# A nanobody against the helical face of a Vibrio Hpt domain

A leucine on one helix of the target, an Hpt domain-containing protein from Vibrio, lay within reach of three residues of the nanobody's CDR2 loop. Around it ran a hydrophobic patch bordered by polar and charged side chains.

Target sequence: MSSQSLPILDHTVLERIIEDTGREVLPLLFESYRAESSDWMNTINQAIVDKDTEQLEFGVHSLASTSLSLGVLALGHTARKIEHLCLAGKLDEAVTHHQHLVGLLHSSHQALEQFSNELGSDT

Starting nanobody: QVQLQESGGGLVQAGGSLRLSCAASGIFDFLNIMAWYRQTPGKQRERIAIIILKTLKSYVDSVKGRFTISRDDAKNTMYLQMNSLIPEDTAVYYCNLIQFEDMGHEGFWGRGTQVTVSS

Co-folded model of the target and the binder:
Amino acid sequence: MSSQSLPILDHTVLERIIEDTGREVLPLLFESYRAESSDWMNTINQAIVDKDTEQLEFGVHSLASTSLSLGVLALGHTARKIEHLCLAGKLDEAVTHHQHLVGLLHSSHQALEQFSNELGSDT
Amino acid sequence: QVQLQESGGGLVQAGGSLRLSCAASGIFDFLNIMAWYRQTPGKQRERIAIIILKTLKSYVDSVKGRFTISRDDAKNTMYLQMNSLIPEDTAVYYCNLIQFEDMGHEGFWGRGTQVTVSS
């Protein structure tokens, strides 16, 4: 219930990354994250087609870990929820969250791009 | 905690090559940002090469085309291949790791390795 209302981004996590790496790294970080998160989503999509619970678990684990590390919060939490369902042997229930996960990927990429654009306007 | 160890530095003639290694020990669970910096006396450290997560590499103009950063995730090791070395490349070279964890990150530095390029 409360996890479904999580913000798309945790700006505090992103601002701490900027403090440690400089603003110039952020566009590169987002480009890399966009590529990697899309690759993990492709893995997830294929795992659902193949009904491969182990591959699904691996894909959502990787997506969740990468996303949460960068403060991509709603997507990361939803991926973690699917991972827990896979670990519990509940593949059918895990799959019911797939469409929501796909939507969050798109929203998250848009939010990261907007965050990056706002940093550019501060200079 | 994570410890970084550089190796491969030394004395080389201009035009020569060196390969630096940065081995990470300790827990290495998540994606990271890894970089090489260098520092000459009296100047601030300069980031010269960076690998972001696992797909993107970037270089400062002064080393582009001559230096190649790479990593071997199975060995938790980063490399810097330095070709066509010039005396201006003389510096202490440091590896840097920003290791991501759920909801955060932590940064680590190596002790540095001296590279000296003679004319």

The structures were modelled, and every effect on binding was a prediction, not a measurement. Residues were numbered sequentially along each chain, without an antibody scheme. All mutations were in the binder, and each variant was built on and compared with the best design so far, called the reference.

## CDR2 along the hydrophobic patch

S58->G removed a serine side chain that grazed target L28. Relative to the reference, the variant was predicted to bind worse and was dropped. It could not be placed reliably on the target. With so little contact to lose, added backbone flexibility may have been responsible.

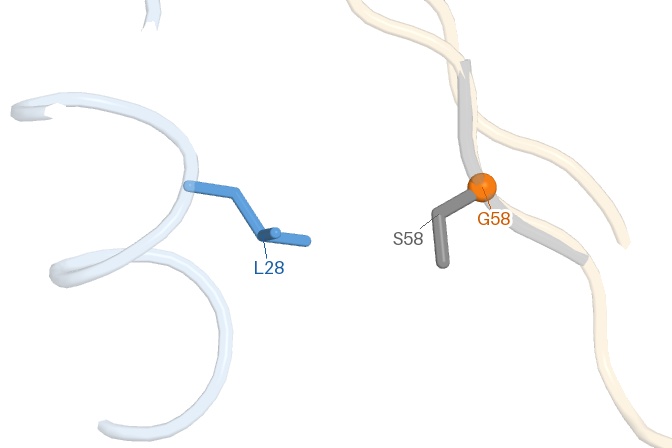
S58->G overlaid on the earlier pose near target L28, with the old side chain gray, the new residue orange and the target blue. The close-ups each come from a single predicted structure, whose polar contacts are dashed; only those that persist from model to model count as bonds in the text.

L53->G removed a leucine lying against target L29, S32 and E36. The mutation left predicted binding about the same and was not kept. Glycine held no lasting contact, and binder L56 left target L28, but binder I33 met target L29, perhaps compensating.

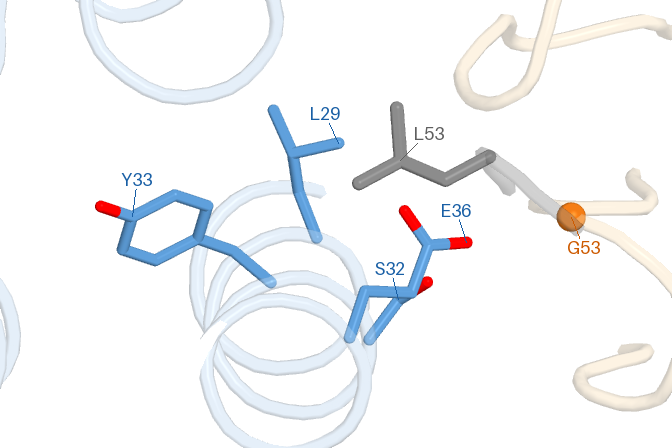
L53->G with target L29, S32, Y33 and E36.

L56->A shortened a side chain resting on target L28 and E31. The complex was expected to form more readily, and this variant became the reference. Alanine only brushed target L28 and S32, suggesting that leucine's bulk had cost more than its contacts returned.

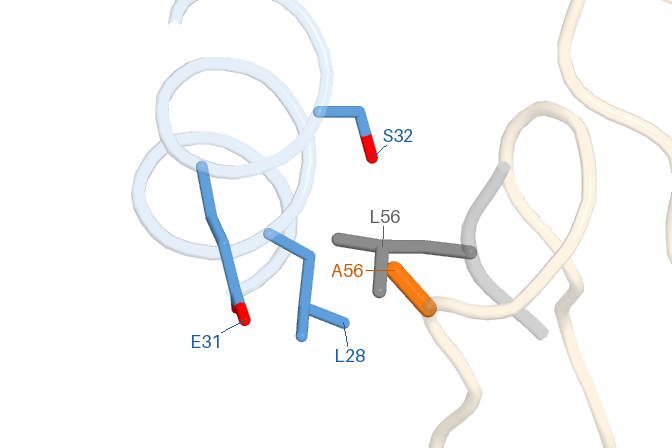
L56->A with target L28, E31 and S32.

I52->V trimmed a residue touching target L28 and L29. Predicted binding was similar to that of the reference, which stood. Valine kept both contacts and binder L53 reached target L29, so the extra carbon appeared dispensable.

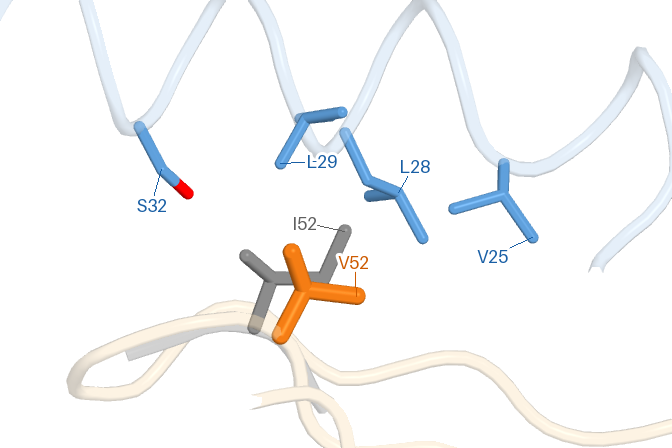
I52->V with target V25, L28, L29 and S32.

## The CDR1 and CDR3 surfaces

One variant combined L31->S, S58->G and H105->Y. Binder L31 in CDR1 had touched target L29 and L70, while binder S58 skimmed target L28. Binder H105 in CDR3 had lain against target R16, I17 and D20, hydrogen-bonding to the aspartate. Together the mutations weakened predicted binding and were discarded. The nanobody shifted, its positions 31 and 58 had no stable partners, and the tyrosine scarcely reached target R16. S58->G had already been unfavorable alone, and the effects of the other two could not be separated.

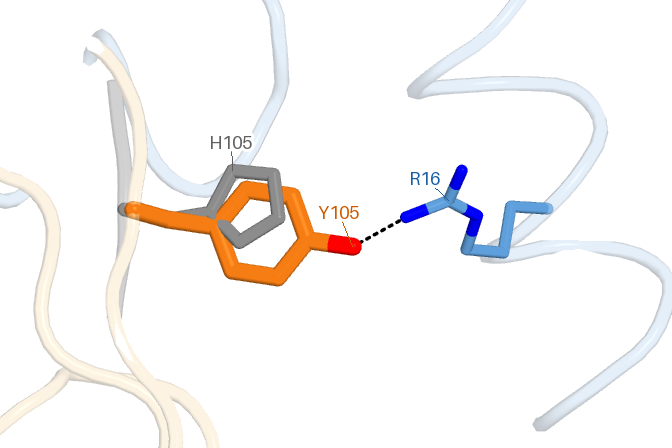
H105->Y near target R16, with the old binder overlaid on the new pose.

G104->E added an acid where CDR3 lightly met target S69. The complex was expected to form about as readily, and glycine stayed. The glutamate found no steady partner, which may explain its neutrality, although binder F100 lost contact with target L70.

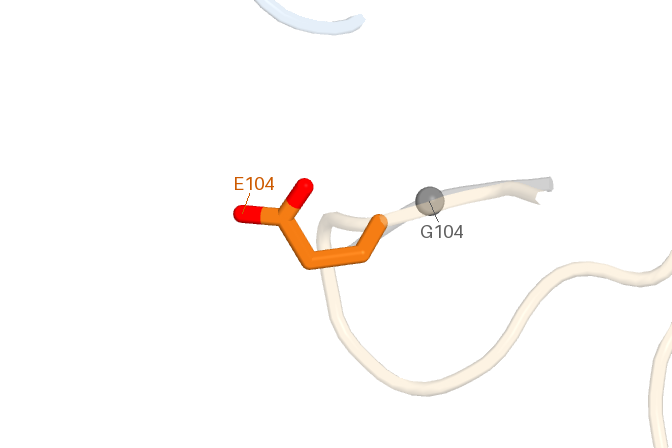
G104->E, with no target residue close enough to draw.

I33->F enlarged a CDR1 residue in faint contact with target T21, V25 and L29. Against the reference, it was predicted to bind worse and was rejected. The ring engaged target I17, T21 and L29, but binder I50, F100 and M103 parted from target V25, L70 and L73, respectively. Its bulk probably disturbed the surrounding fit.

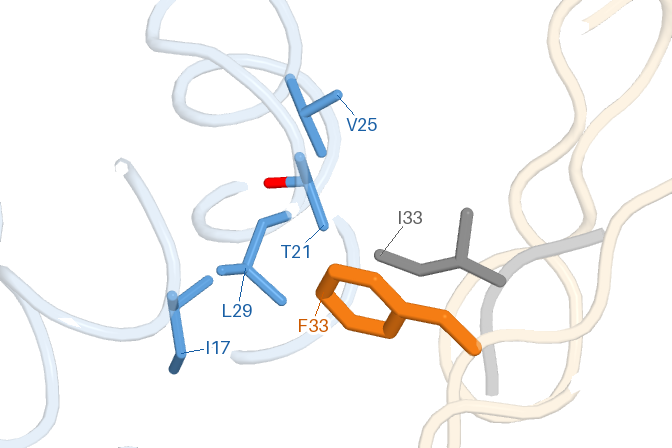
I33->F with target I17, T21, V25 and L29.

## The hydrophobic center and its borders

L53->W placed a large ring where the CDR2 leucine touched target S32 and E36. The mutation improved predicted binding and entered the reference. Tryptophan kept those partners and added target L29, Y33, T66 and L70. Since glycine had been tolerated here, leucine had probably contributed little, whereas the indole could span neighboring helices.

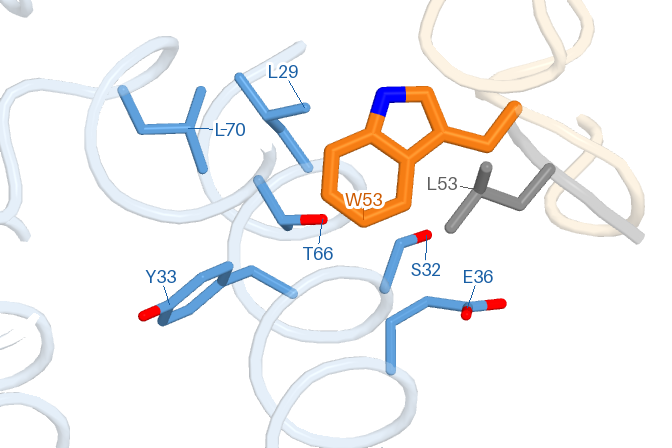
L53->W with target L29, S32, Y33, E36, T66 and L70.

I98->S replaced a CDR3 isoleucine that only grazed target D20 and T21. The complex was predicted to form far less readily, and the variant was dropped. No dependable pose emerged. The sparse contacts did not explain so large a loss, but isoleucine may have supported the base of the loop.

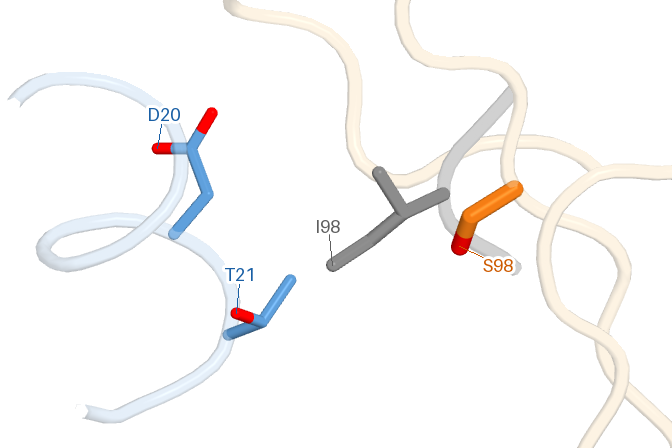
I98->S with target D20 and T21.

I50->S put a small polar residue where CDR2 rested on target V25. Predicted binding fell far below that of the reference, which was retained. The binding geometry became uncertain, plausibly because serine could neither cover the valine nor support the adjoining binder side chains.

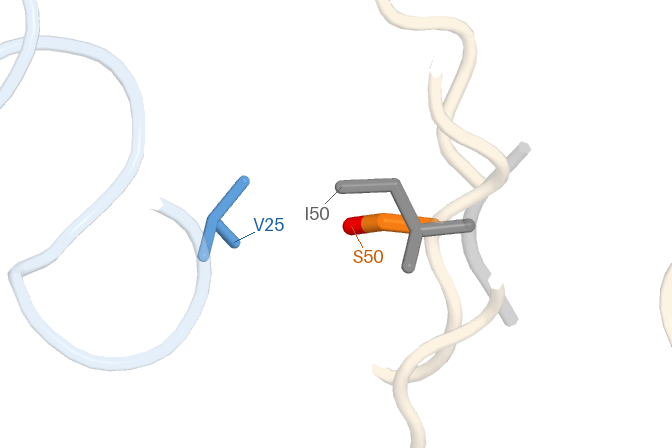
I50->S with target V25.

I98->G removed the side chain beside target D20 and T21 altogether. It made the nanobody a far weaker predicted binder and was discarded. Again the pose was unresolved. The serine and glycine results together suggested a structural need for hydrophobic bulk here.

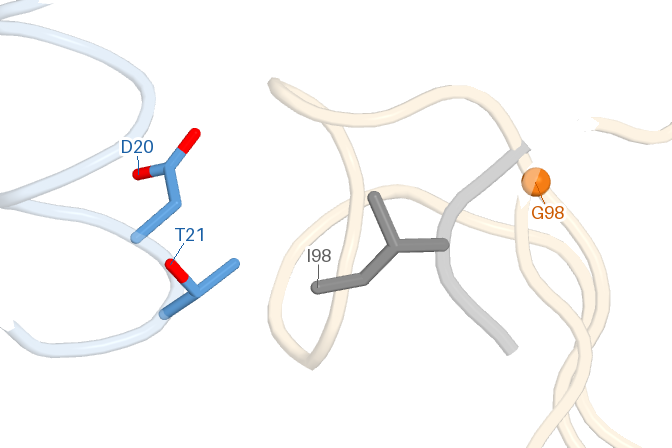
I98->G with target D20 and T21.

## The polar rim and adjoining loops

K54->R exchanged a CDR2 lysine that had no persistent target contact. The complex was expected to form more readily, and arginine was carried forward. It made a salt bridge with target E36, while binder F100 and M103 gained contacts with target L29 and G71, respectively. As the charge was unchanged, the reach and geometry of the guanidinium group probably mattered.

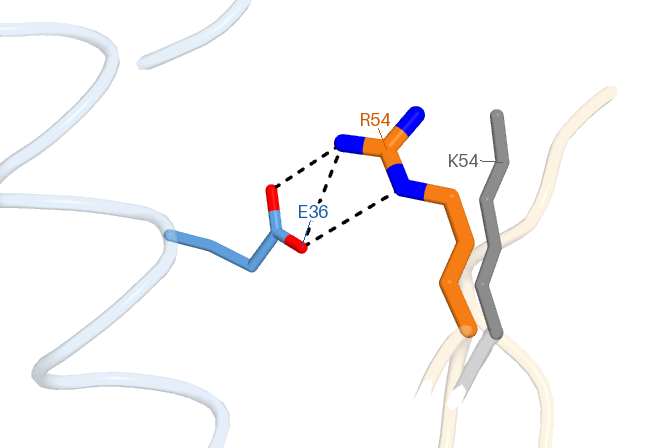
K54->R with target E36.

I52->T, D102->E and G107->I came together. Binder I52 had touched target L28 and L29. In CDR3, D102 had met target L68 and paired with target R80, while G107 had no steady partner. The variant was predicted to bind better than the reference and replaced it.

Threonine stayed against target L28 and hydrogen-bonded to target S32. Glutamate preserved the salt bridge while touching target S65, and the new isoleucine reached target D20. Binder F30 gained target S65 and S69, and binder W53 traded its contacts with target Y33, T66 and L70 for a hydrogen bond to target E36. Better polar pairing may have helped, but no single mutation could be credited.

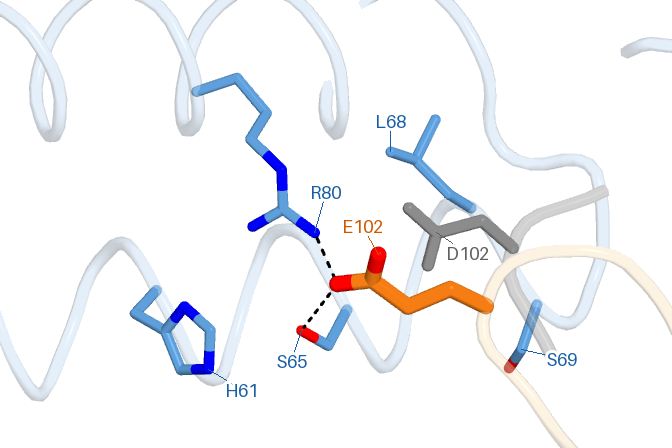
D102->E with target H61, S65, L68, S69 and R80.

L31->V shortened a CDR1 residue lying on target T66. It made little difference to predicted binding and was not adopted. Valine touched target T66 and L70, and binder W53 regained target Y33. These gains may have been offset as binder F30 left target S65 and S69, and binder I98 left target T21.

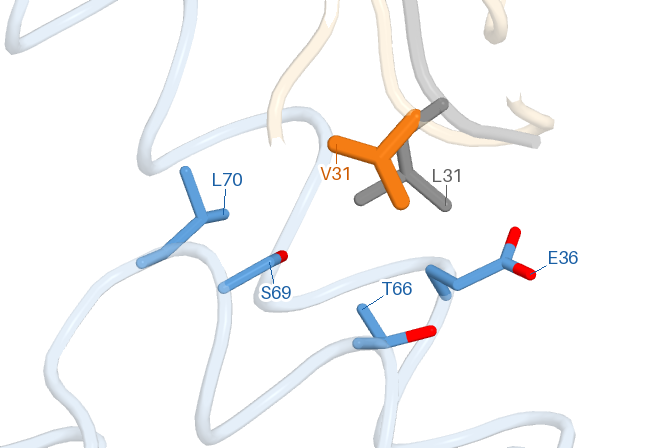
L31->V with target E36, T66, S69 and L70.

T52->N, R54->H and A56->V altered CDR2 together. The threonine and alanine had both touched target L28, with the threonine also bonded to target S32. The arginine had lain along target S32, A35 and E36, forming salt bridges to target E36 and D39. The complex was predicted to form far less readily, and the reference stood.

Asparagine hydrogen-bonded to target S32 and the L28 backbone, and valine touched target L28 and E31. Histidine met target S32 and E36 but made neither salt bridge, and binder I50 lost target V25. Lost charge pairing and renewed bulk at position 56 were plausible causes, though neither was isolated.

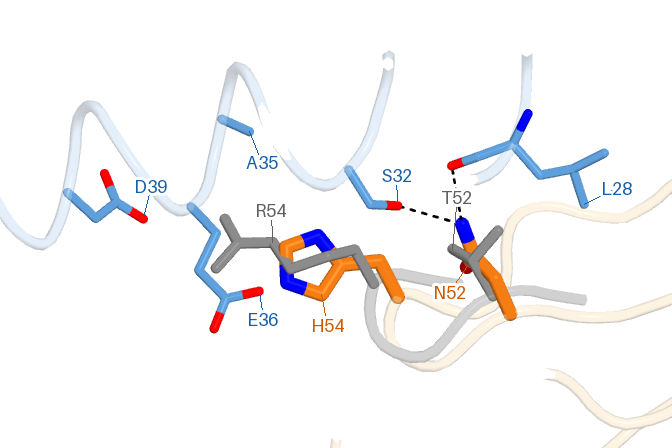
R54->H and T52->N with target L28, S32, A35, E36 and D39.

T52->S removed a methyl group from the residue contacting target L28 and S32. Computed binding was about level with the reference, so threonine remained. Serine still touched the leucine and hydrogen-bonded to target S32, which apparently sufficed.

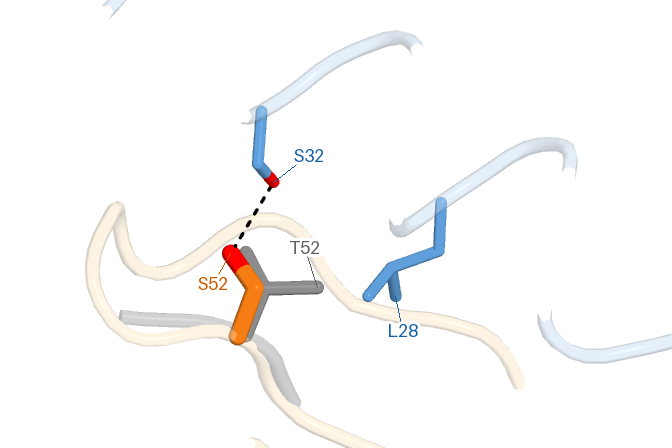
T52->S with target L28 and S32.

F30->L replaced a CDR1 ring spread over target S65, T66 and S69. The mutation left predicted binding much the same and was not kept. Leucine made no lasting contact, but binder M103 settled against target D10 and L68, forming a backbone hydrogen bond with the latter that may have compensated.

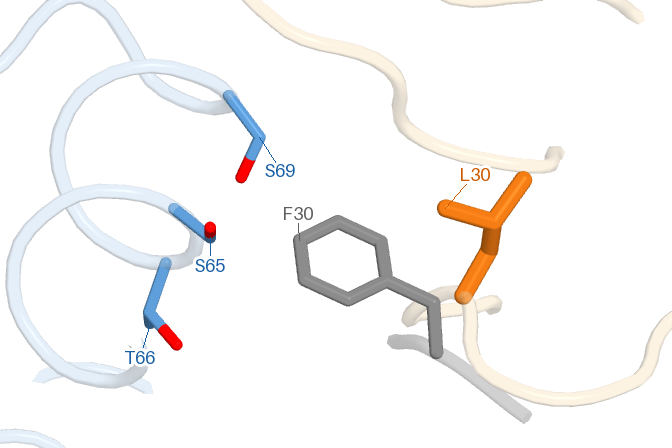
F30->L with target S65, T66 and S69.

S58->K lengthened a CDR2 residue that now rested on target L28. The complex was expected to form about as readily, and serine stayed. Lysine merely brushed target E24 and L28 without forming a salt bridge. The position seemed to tolerate a long side chain better than the absence of one.

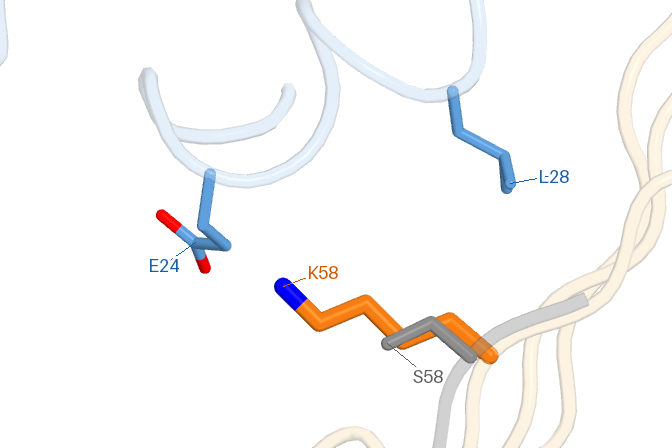
S58->K with target E24 and L28.

## The assembled interface

The best design carried I52->T, L53->W, K54->R, L56->A, D102->E and G107->I. It was predicted to bind far better than the starting nanobody, and its interface was modelled with confidence.

Final nanobody: QVQLQESGGGLVQAGGSLRLSCAASGIFDFLNIMAWYRQTPGKQRERIAIITWRTAKSYVDSVKGRFTISRDDAKNTMYLQMNSLIPEDTAVYYCNLIQFEEMGHEIFWGRGTQVTVSS

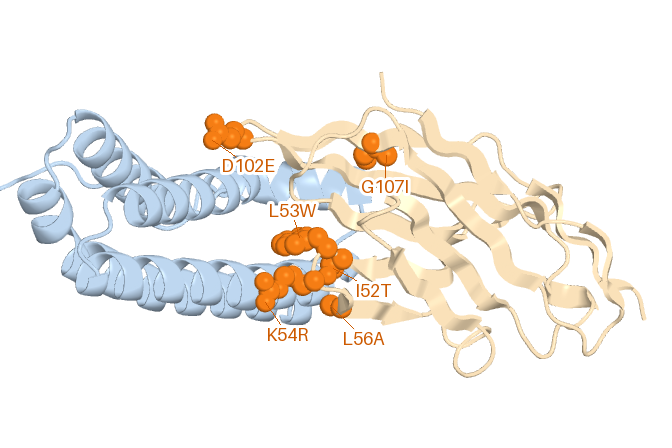
The final complex, with the target pale blue, the binder pale orange and the side chains changed from the start as orange spheres.

The predictions favored a binder that covered the hydrophobic patch and paired with its polar rim. The clearest gains lay in CDR2: tryptophan at 53 against target L29, S32 and E36, arginine at 54 facing target E36 and D39, and a small alanine at 56 beside target L28. A small hydroxyl residue at 52, glutamate at 102 and isoleucine at 107 were supported only as a group. Binder R47 paired with target E24, binder F100 covered target I17, L29 and L70, and binder H105 bonded to target D20, though none was mutated alone.

The predictions also favored keeping the isoleucines at binder positions 50 and 98, however modest their contacts looked, while conservative changes at 30, 31 and 52 were tolerated. They argued against serine at 50, serine or glycine at 98, phenylalanine at 33 and glycine at 58, and against the combined CDR2 change that gave up arginine's salt bridges.